How does a small helical protein grip a surface where greasy side chains lie among charged and polar ones? Burying hydrocarbon can pay, but stripping water from a charge costs energy unless a partner takes its place. That was the problem posed by this site on bacterial translation initiation factor IF-3.

The target sequence was: MEKRYRVNWQIRAKDVRVIDPDGKQIGIMPLREALRKAEEYGLDLVEVAPNADPPVCRIMDYGKFKYIQSKKAQEAKRKQHAATQIKEIKLRPSTDEHDLQIKLRKIKEFLGDGHKTKVRIIFRGRELAHKEVGEGLMQRILQEVSGIGKPDYQPKFEGRQIVVMLSPLSSKG

The starting design, a 64-residue minibinder, was: HSERQEELERRIARLEKRLSPKERKTVAEQRQQYAEEVEEAGGNSELAIMFLELLIDIARALLQ

The binder's second helix ran past the target's Ala52, Tyr5 and Lys72, while its third lay across the target's helical Phe65 and strand residues Val48, Arg58 and Ile19. All structures and binding changes here were computed, and none was measured. Each candidate carried swaps in the binder and was compared with the incumbent, the best design up to that point.

The first candidate, with tryptophan's smaller aromatic cousin tyrosine in place of Ala61, was predicted to be severely damaging. The alanine had nestled against the target's Ile19 and Gln25, its backbone hydrogen-bonding to Arg17 and Gln25. With tyrosine, no reliable binding arrangement emerged, suggesting that so close an approach left no room for a ring.

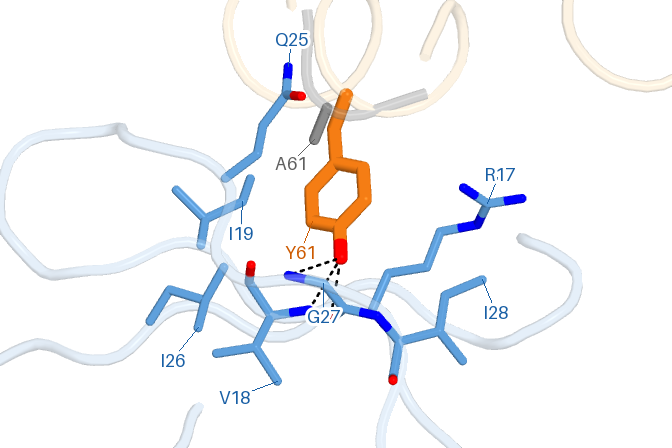
Tyrosine in place of Ala61 near the target's Arg17, Ile19 and Gln25, with the old side chain gray, the new one orange and target residues blue. The close-ups each come from a single predicted structure, whose polar contacts are dashed; the text counts only contacts that most of the models share.

Glutamine in place of Glu36, with methionine in place of Ala41, was predicted to be tolerated, changing little. Position 36 had hardly engaged the target. The methionine traded alanine's contact with the target's Lys72 for Gln69 and Ala73, while the binder's Glu46 lost its salt bridge to Lys72. Gains and losses may have cancelled, and the incumbent stayed.

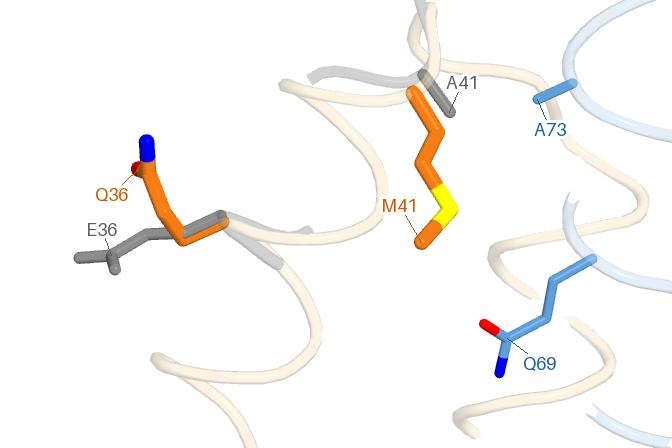
Glutamine in place of Glu36 and methionine in place of Ala41 by the target's Gln69 and Ala73, with the old binder laid onto the new pose.

Isoleucine in place of Gln30 and methionine in place of Glu37 were together predicted to be advantageous. Position 30 exchanged a hydrogen bond to the backbone of the target's Val48 for packing on Ala49. Position 37 gave up hydrogen bonds to the target's Tyr5 and Gln69, now only grazing them. Perhaps those bonds had not repaid the cost of shedding water. Both swaps entered the incumbent.

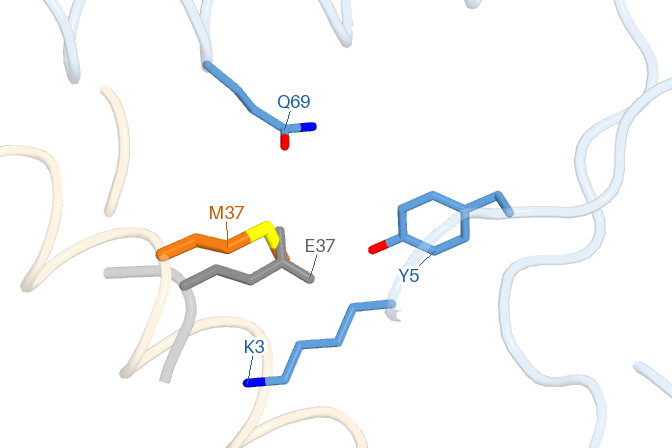
Methionine in place of Glu37 beside the target's Lys3, Tyr5 and Gln69.

Arginine in place of Ala41, plus lysine in place of Ala61, was predicted to be severely damaging, leaving no credible pose. The alanines had rested on the target's Lys72 and, at position 61, on Ile19 and Gln25 beside Arg17. Each swap thus brought a long cation toward another positive charge, and either could have been responsible.

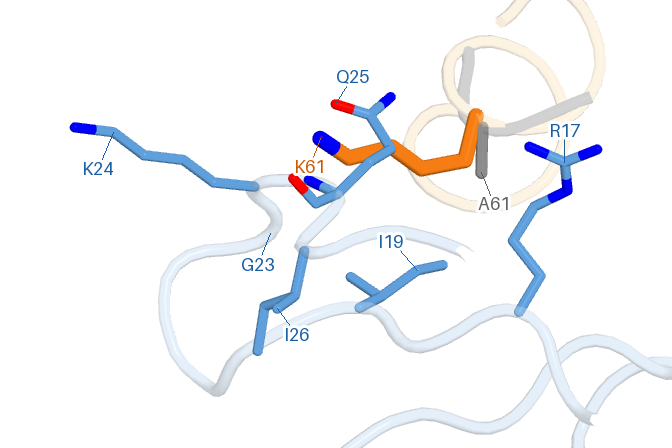
Lysine in place of Ala61 near the target's Arg17, Ile19 and Gln25, with the variant laid onto the earlier design's pose.

Next came isoleucine in place of Thr26 and glutamate in place of Asp57, a pair predicted to be advantageous. Isoleucine kept threonine's contact with the target's Ala52 and added Asn51. Glutamate preserved the salt bridge to the target's Arg58 and the packing on Gly23, though not on Ile19. The binder's Met37 also settled against the target's Lys3. Extra packing plausibly helped, and both swaps were carried forward.

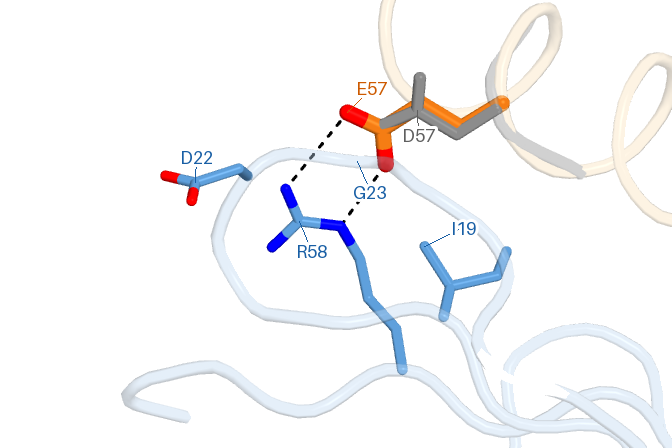
Glutamate in place of Asp57 among the target's Ile19, Gly23 and Arg58.

Leucine in place of both Ile26 and Glu29 was predicted to be highly damaging. The isoleucine had covered the target's Asn51 and Ala52, whereas the glutamate only brushed Asn51. No dependable complex remained to show whether altered branching or the lost charge mattered more.

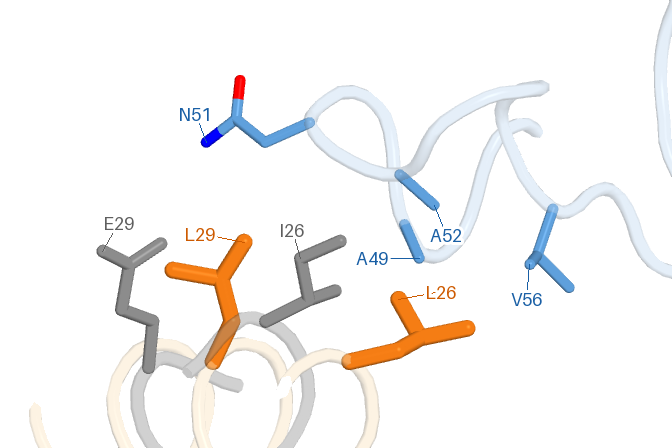
Leucines in place of Ile26 and Glu29 near the target's Asn51 and Ala52.

Phenylalanine in place of Tyr34, with glutamate in place of Met37, was predicted to be damaging. Either ring merely skimmed the target's Tyr5, but glutamate loosened the packing that methionine had made on Lys3. That loss offered a possible explanation, despite a new hydrogen bond from the binder's Gln33 to Tyr5.

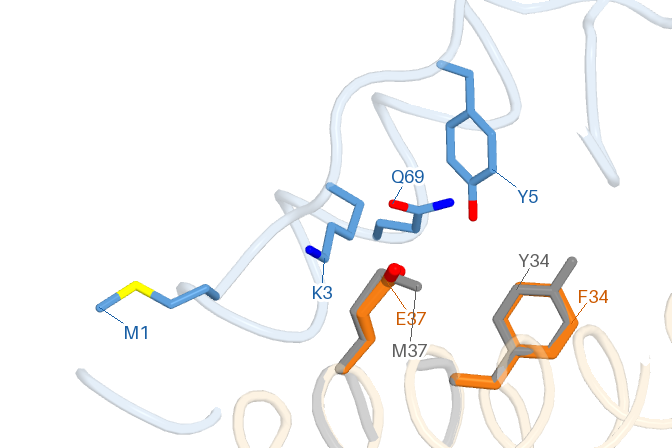
Phenylalanine in place of Tyr34 and glutamate in place of Met37 near the target's Lys3, Tyr5 and Gln69.

With glutamate in place of Met37 and isoleucine in place of Leu54, the predicted effect was severely damaging. Glutamate hydrogen-bonded to the target's Gln69 instead of packing on Lys3, and isoleucine scarcely reached Phe65, on which leucine had rested. Isoleucine branches closer to the backbone, so the same atoms may have filled that space less well.

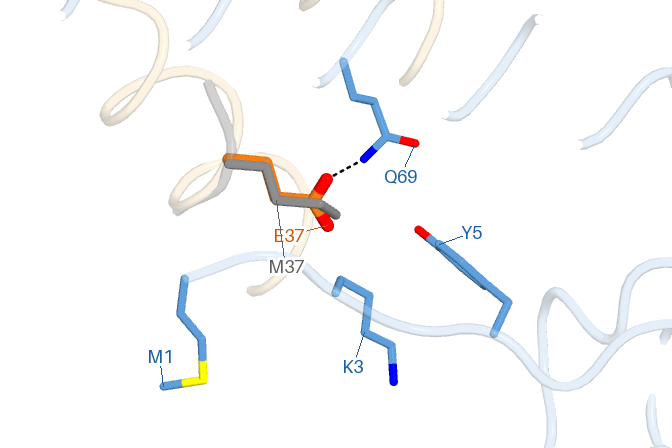
Glutamate in place of Met37 alongside the target's Lys3, Tyr5 and Gln69.

Valine in place of Leu54 and lysine in place of Ala61 were also predicted to be severely damaging, with no trustworthy pose. Shortening the side chain that met the target's Phe65 could have opened a gap, while lysine could have crowded Ile19 and Gln25.

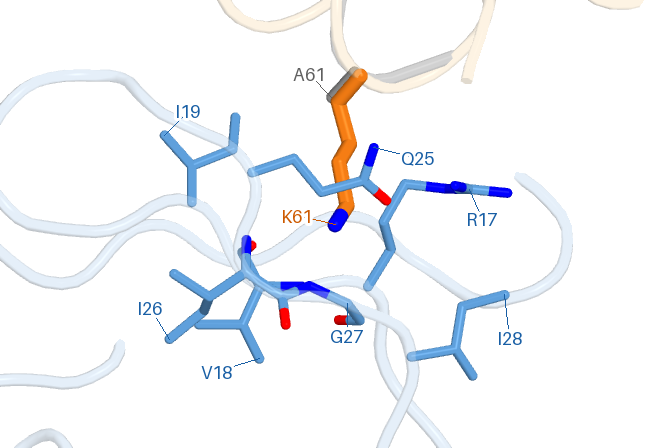
Lysine in place of Ala61 by the target's Arg17, Ile19 and Gln25, with the variant laid onto the earlier design's pose.

A candidate with arginine in place of Glu40 and lysine in place of Glu57 was predicted to be gravely damaging and found no convincing placement. Glu40 had contacted the target's Met1, and Glu57 had paired with its Arg58. Turning that salt bridge into a meeting of like charges was a likely cause, though both reversals came together.

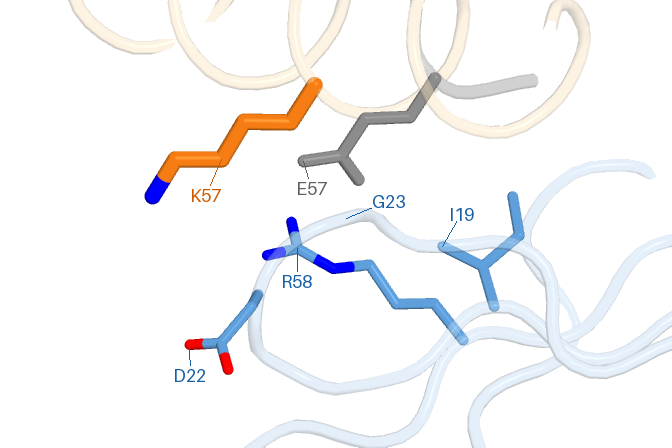
Lysine in place of Glu57 near the target's Asp22, Gly23 and Arg58.

Aspartate in place of Glu29, with valine in place of Glu57, was predicted to be severely damaging. Position 29 lost only a faint touch on the target's Asn51. Valine packed on the target's Ile19 and Gly23 but could not pair with Arg58, and the binder's Ala61 lost its backbone bond to Arg17. Hydrophobic contact apparently did not make up for these losses.

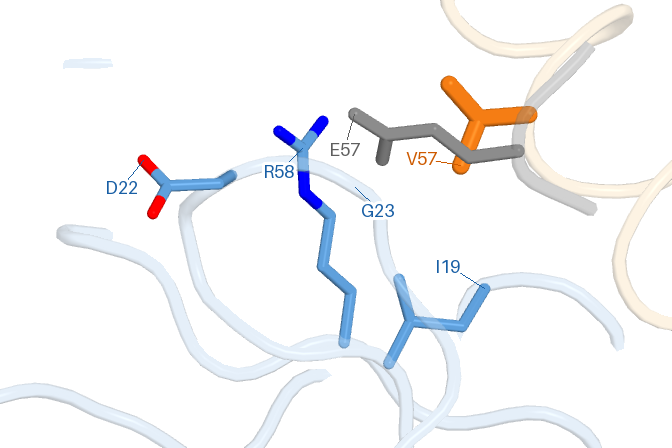
Valine in place of Glu57 among the target's Ile19, Gly23 and Arg58.

Glutamine in place of Arg60, on its own, was predicted to be advantageous and joined the incumbent. Neither side chain made lasting contact with the target, so the contacts did not explain the gain. Removing positive charge from a helix facing the target's arginines was one possibility.

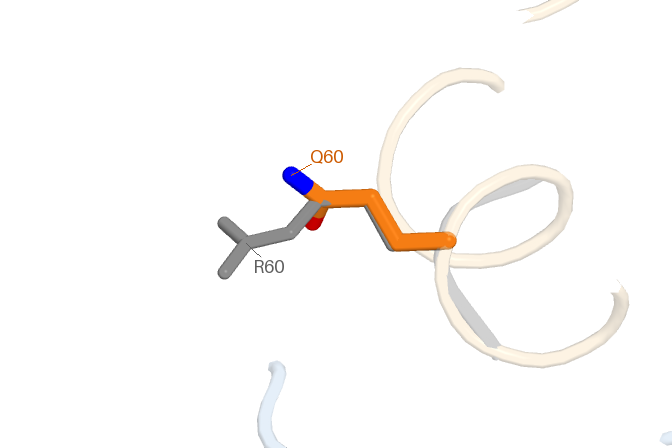
Glutamine in place of Arg60, with no target residue close enough to be drawn.

Glutamine in place of Ile30, alongside phenylalanine in place of Leu47, was predicted to be highly damaging. Position 30 lost its firm packing on the target's Ala49. The new ring added the target's Ile68 to leucine's contact with Gln69, but the binder's Phe51 came off Gln69 and its Leu54 off Phe65, as though the helix had been wedged away.

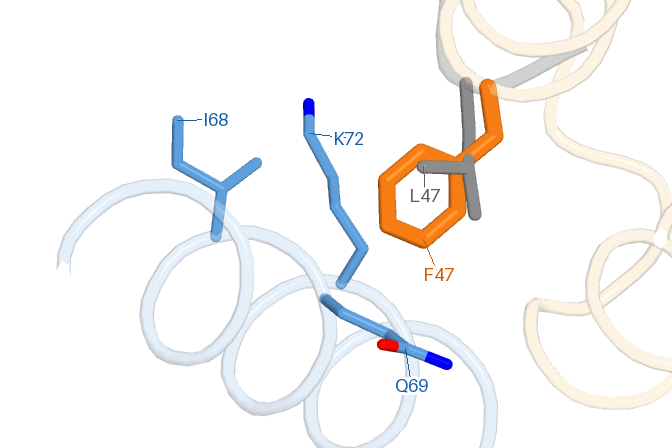
Phenylalanine in place of Leu47 beside the target's Ile68, Gln69 and Lys72.

Glutamate in place of Met37 and aspartate in place of Glu40 were predicted to be damaging. Position 37 again traded packing on the target's Lys3 for a hydrogen bond to Gln69. Position 40, previously just grazing the target's Ala73 and Ala76, bonded to the backbone of Met1. Added hydrogen bonds were seemingly not enough.

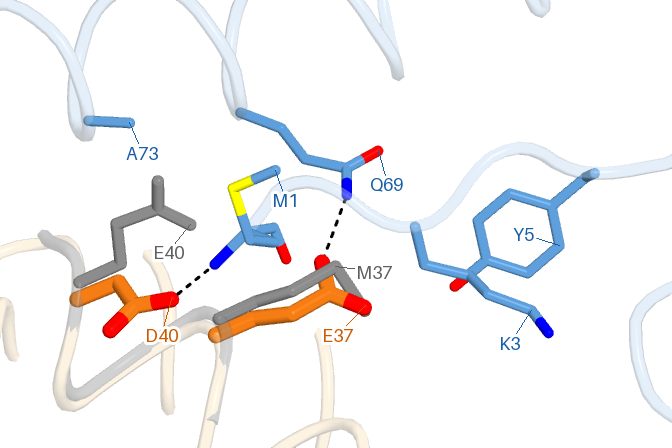
Glutamate in place of Met37 and aspartate in place of Glu40 near the target's Met1, Lys3 and Gln69.

For phenylalanine in place of both Tyr34 and Leu47, the prediction was severely damaging. Position 34 still only skimmed the target's Tyr5, and position 47 still met Gln69. However, the binder's Met50, Phe51 and Leu54 lost contact with the target's Ile68, Gln69 and Phe65, respectively, again suggesting too much bulk at 47.

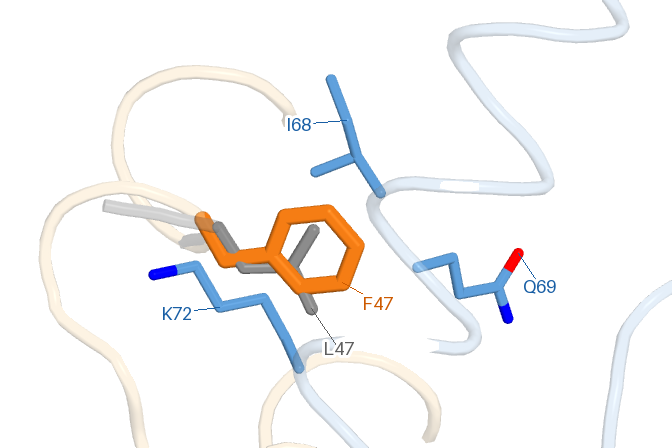
Phenylalanine in place of Leu47 near the target's Ile68, Gln69 and Lys72.

Glutamate in place of Met37, combined with phenylalanine in place of Leu47, was likewise predicted to be severely damaging. This time glutamate kept the packing on the target's Lys3 and hydrogen-bonded to Tyr5 and Gln69, while the ring reached Ile68 as well as Gln69. Yet the same three neighboring contacts disappeared, which probably outweighed those local gains.

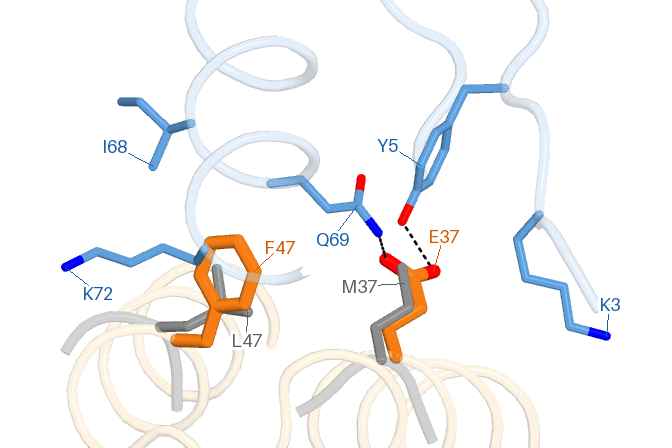
Glutamate in place of Met37 and phenylalanine in place of Leu47 among the target's Lys3, Tyr5, Ile68 and Gln69.

Serine in place of Ala41, with leucine in place of Phe51, was predicted to be damaging. Serine retained the contact with the target's Lys72. Leucine held the target's Phe65 but no longer reached Gln69, and the binder's Leu54 slipped off Phe65. The smaller side chain may have left this cluster underfilled.

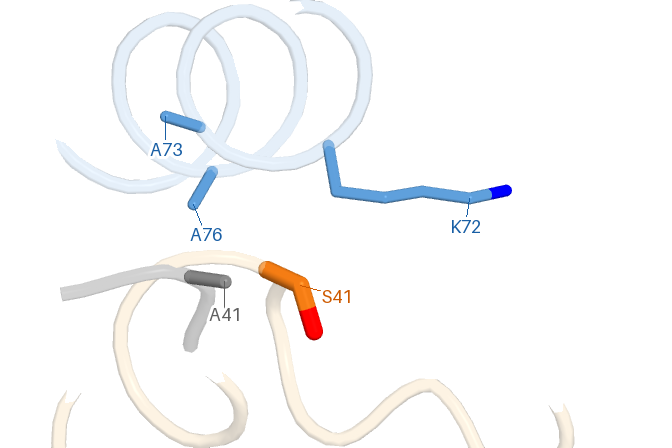
Serine in place of Ala41 by the target's Lys72, Ala73 and Ala76.

The best design overall was therefore the incumbent carrying Ile26, Ile30, Met37, Glu57 and Gln60. It was predicted to be greatly advantageous relative to the start, with a confidently modelled interface.

Its sequence was: HSERQEELERRIARLEKRLSPKERKIVAEIRQQYAEMVEEAGGNSELAIMFLELLIEIAQALLQ

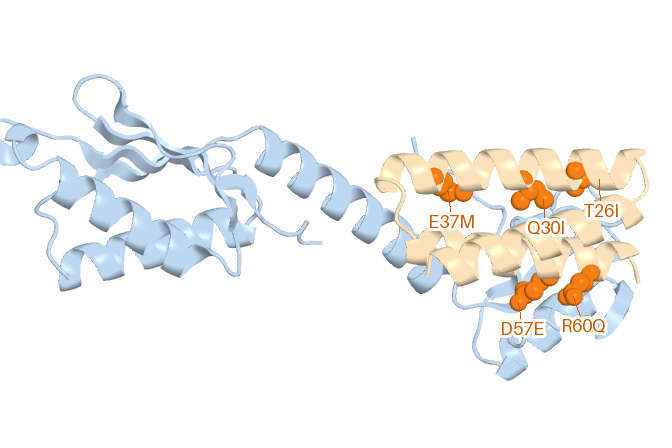
The final complex, with the target pale blue, the binder pale orange and side chains that differ from the start as orange spheres.

So what did this target want? The predictions favored a closely fitted hydrophobic face, with the binder's Leu47, Met50, Phe51 and Leu54 against the target's Phe65, Ile68 and Gln69, and its Ile58 on Val48. On the second helix, they favored isoleucines at 26 and 30 over the target's Ala52 and Ala49, and methionine at 37 against Lys3. Acids at binder positions 57 and 46 met the target's Arg58 and Lys72, while a small alanine at 61 let the backbone approach Arg17 and Gln25. Just off the interface, glutamine was preferred to arginine at 60.

The predictions disfavored bulk at binder position 61, a ring at 47, early branching at 54, loss of the acid at 57 and a return to glutamate at 37. Only the lessons at 60 and 61 rested on single swaps, and the others were inferred from pairs.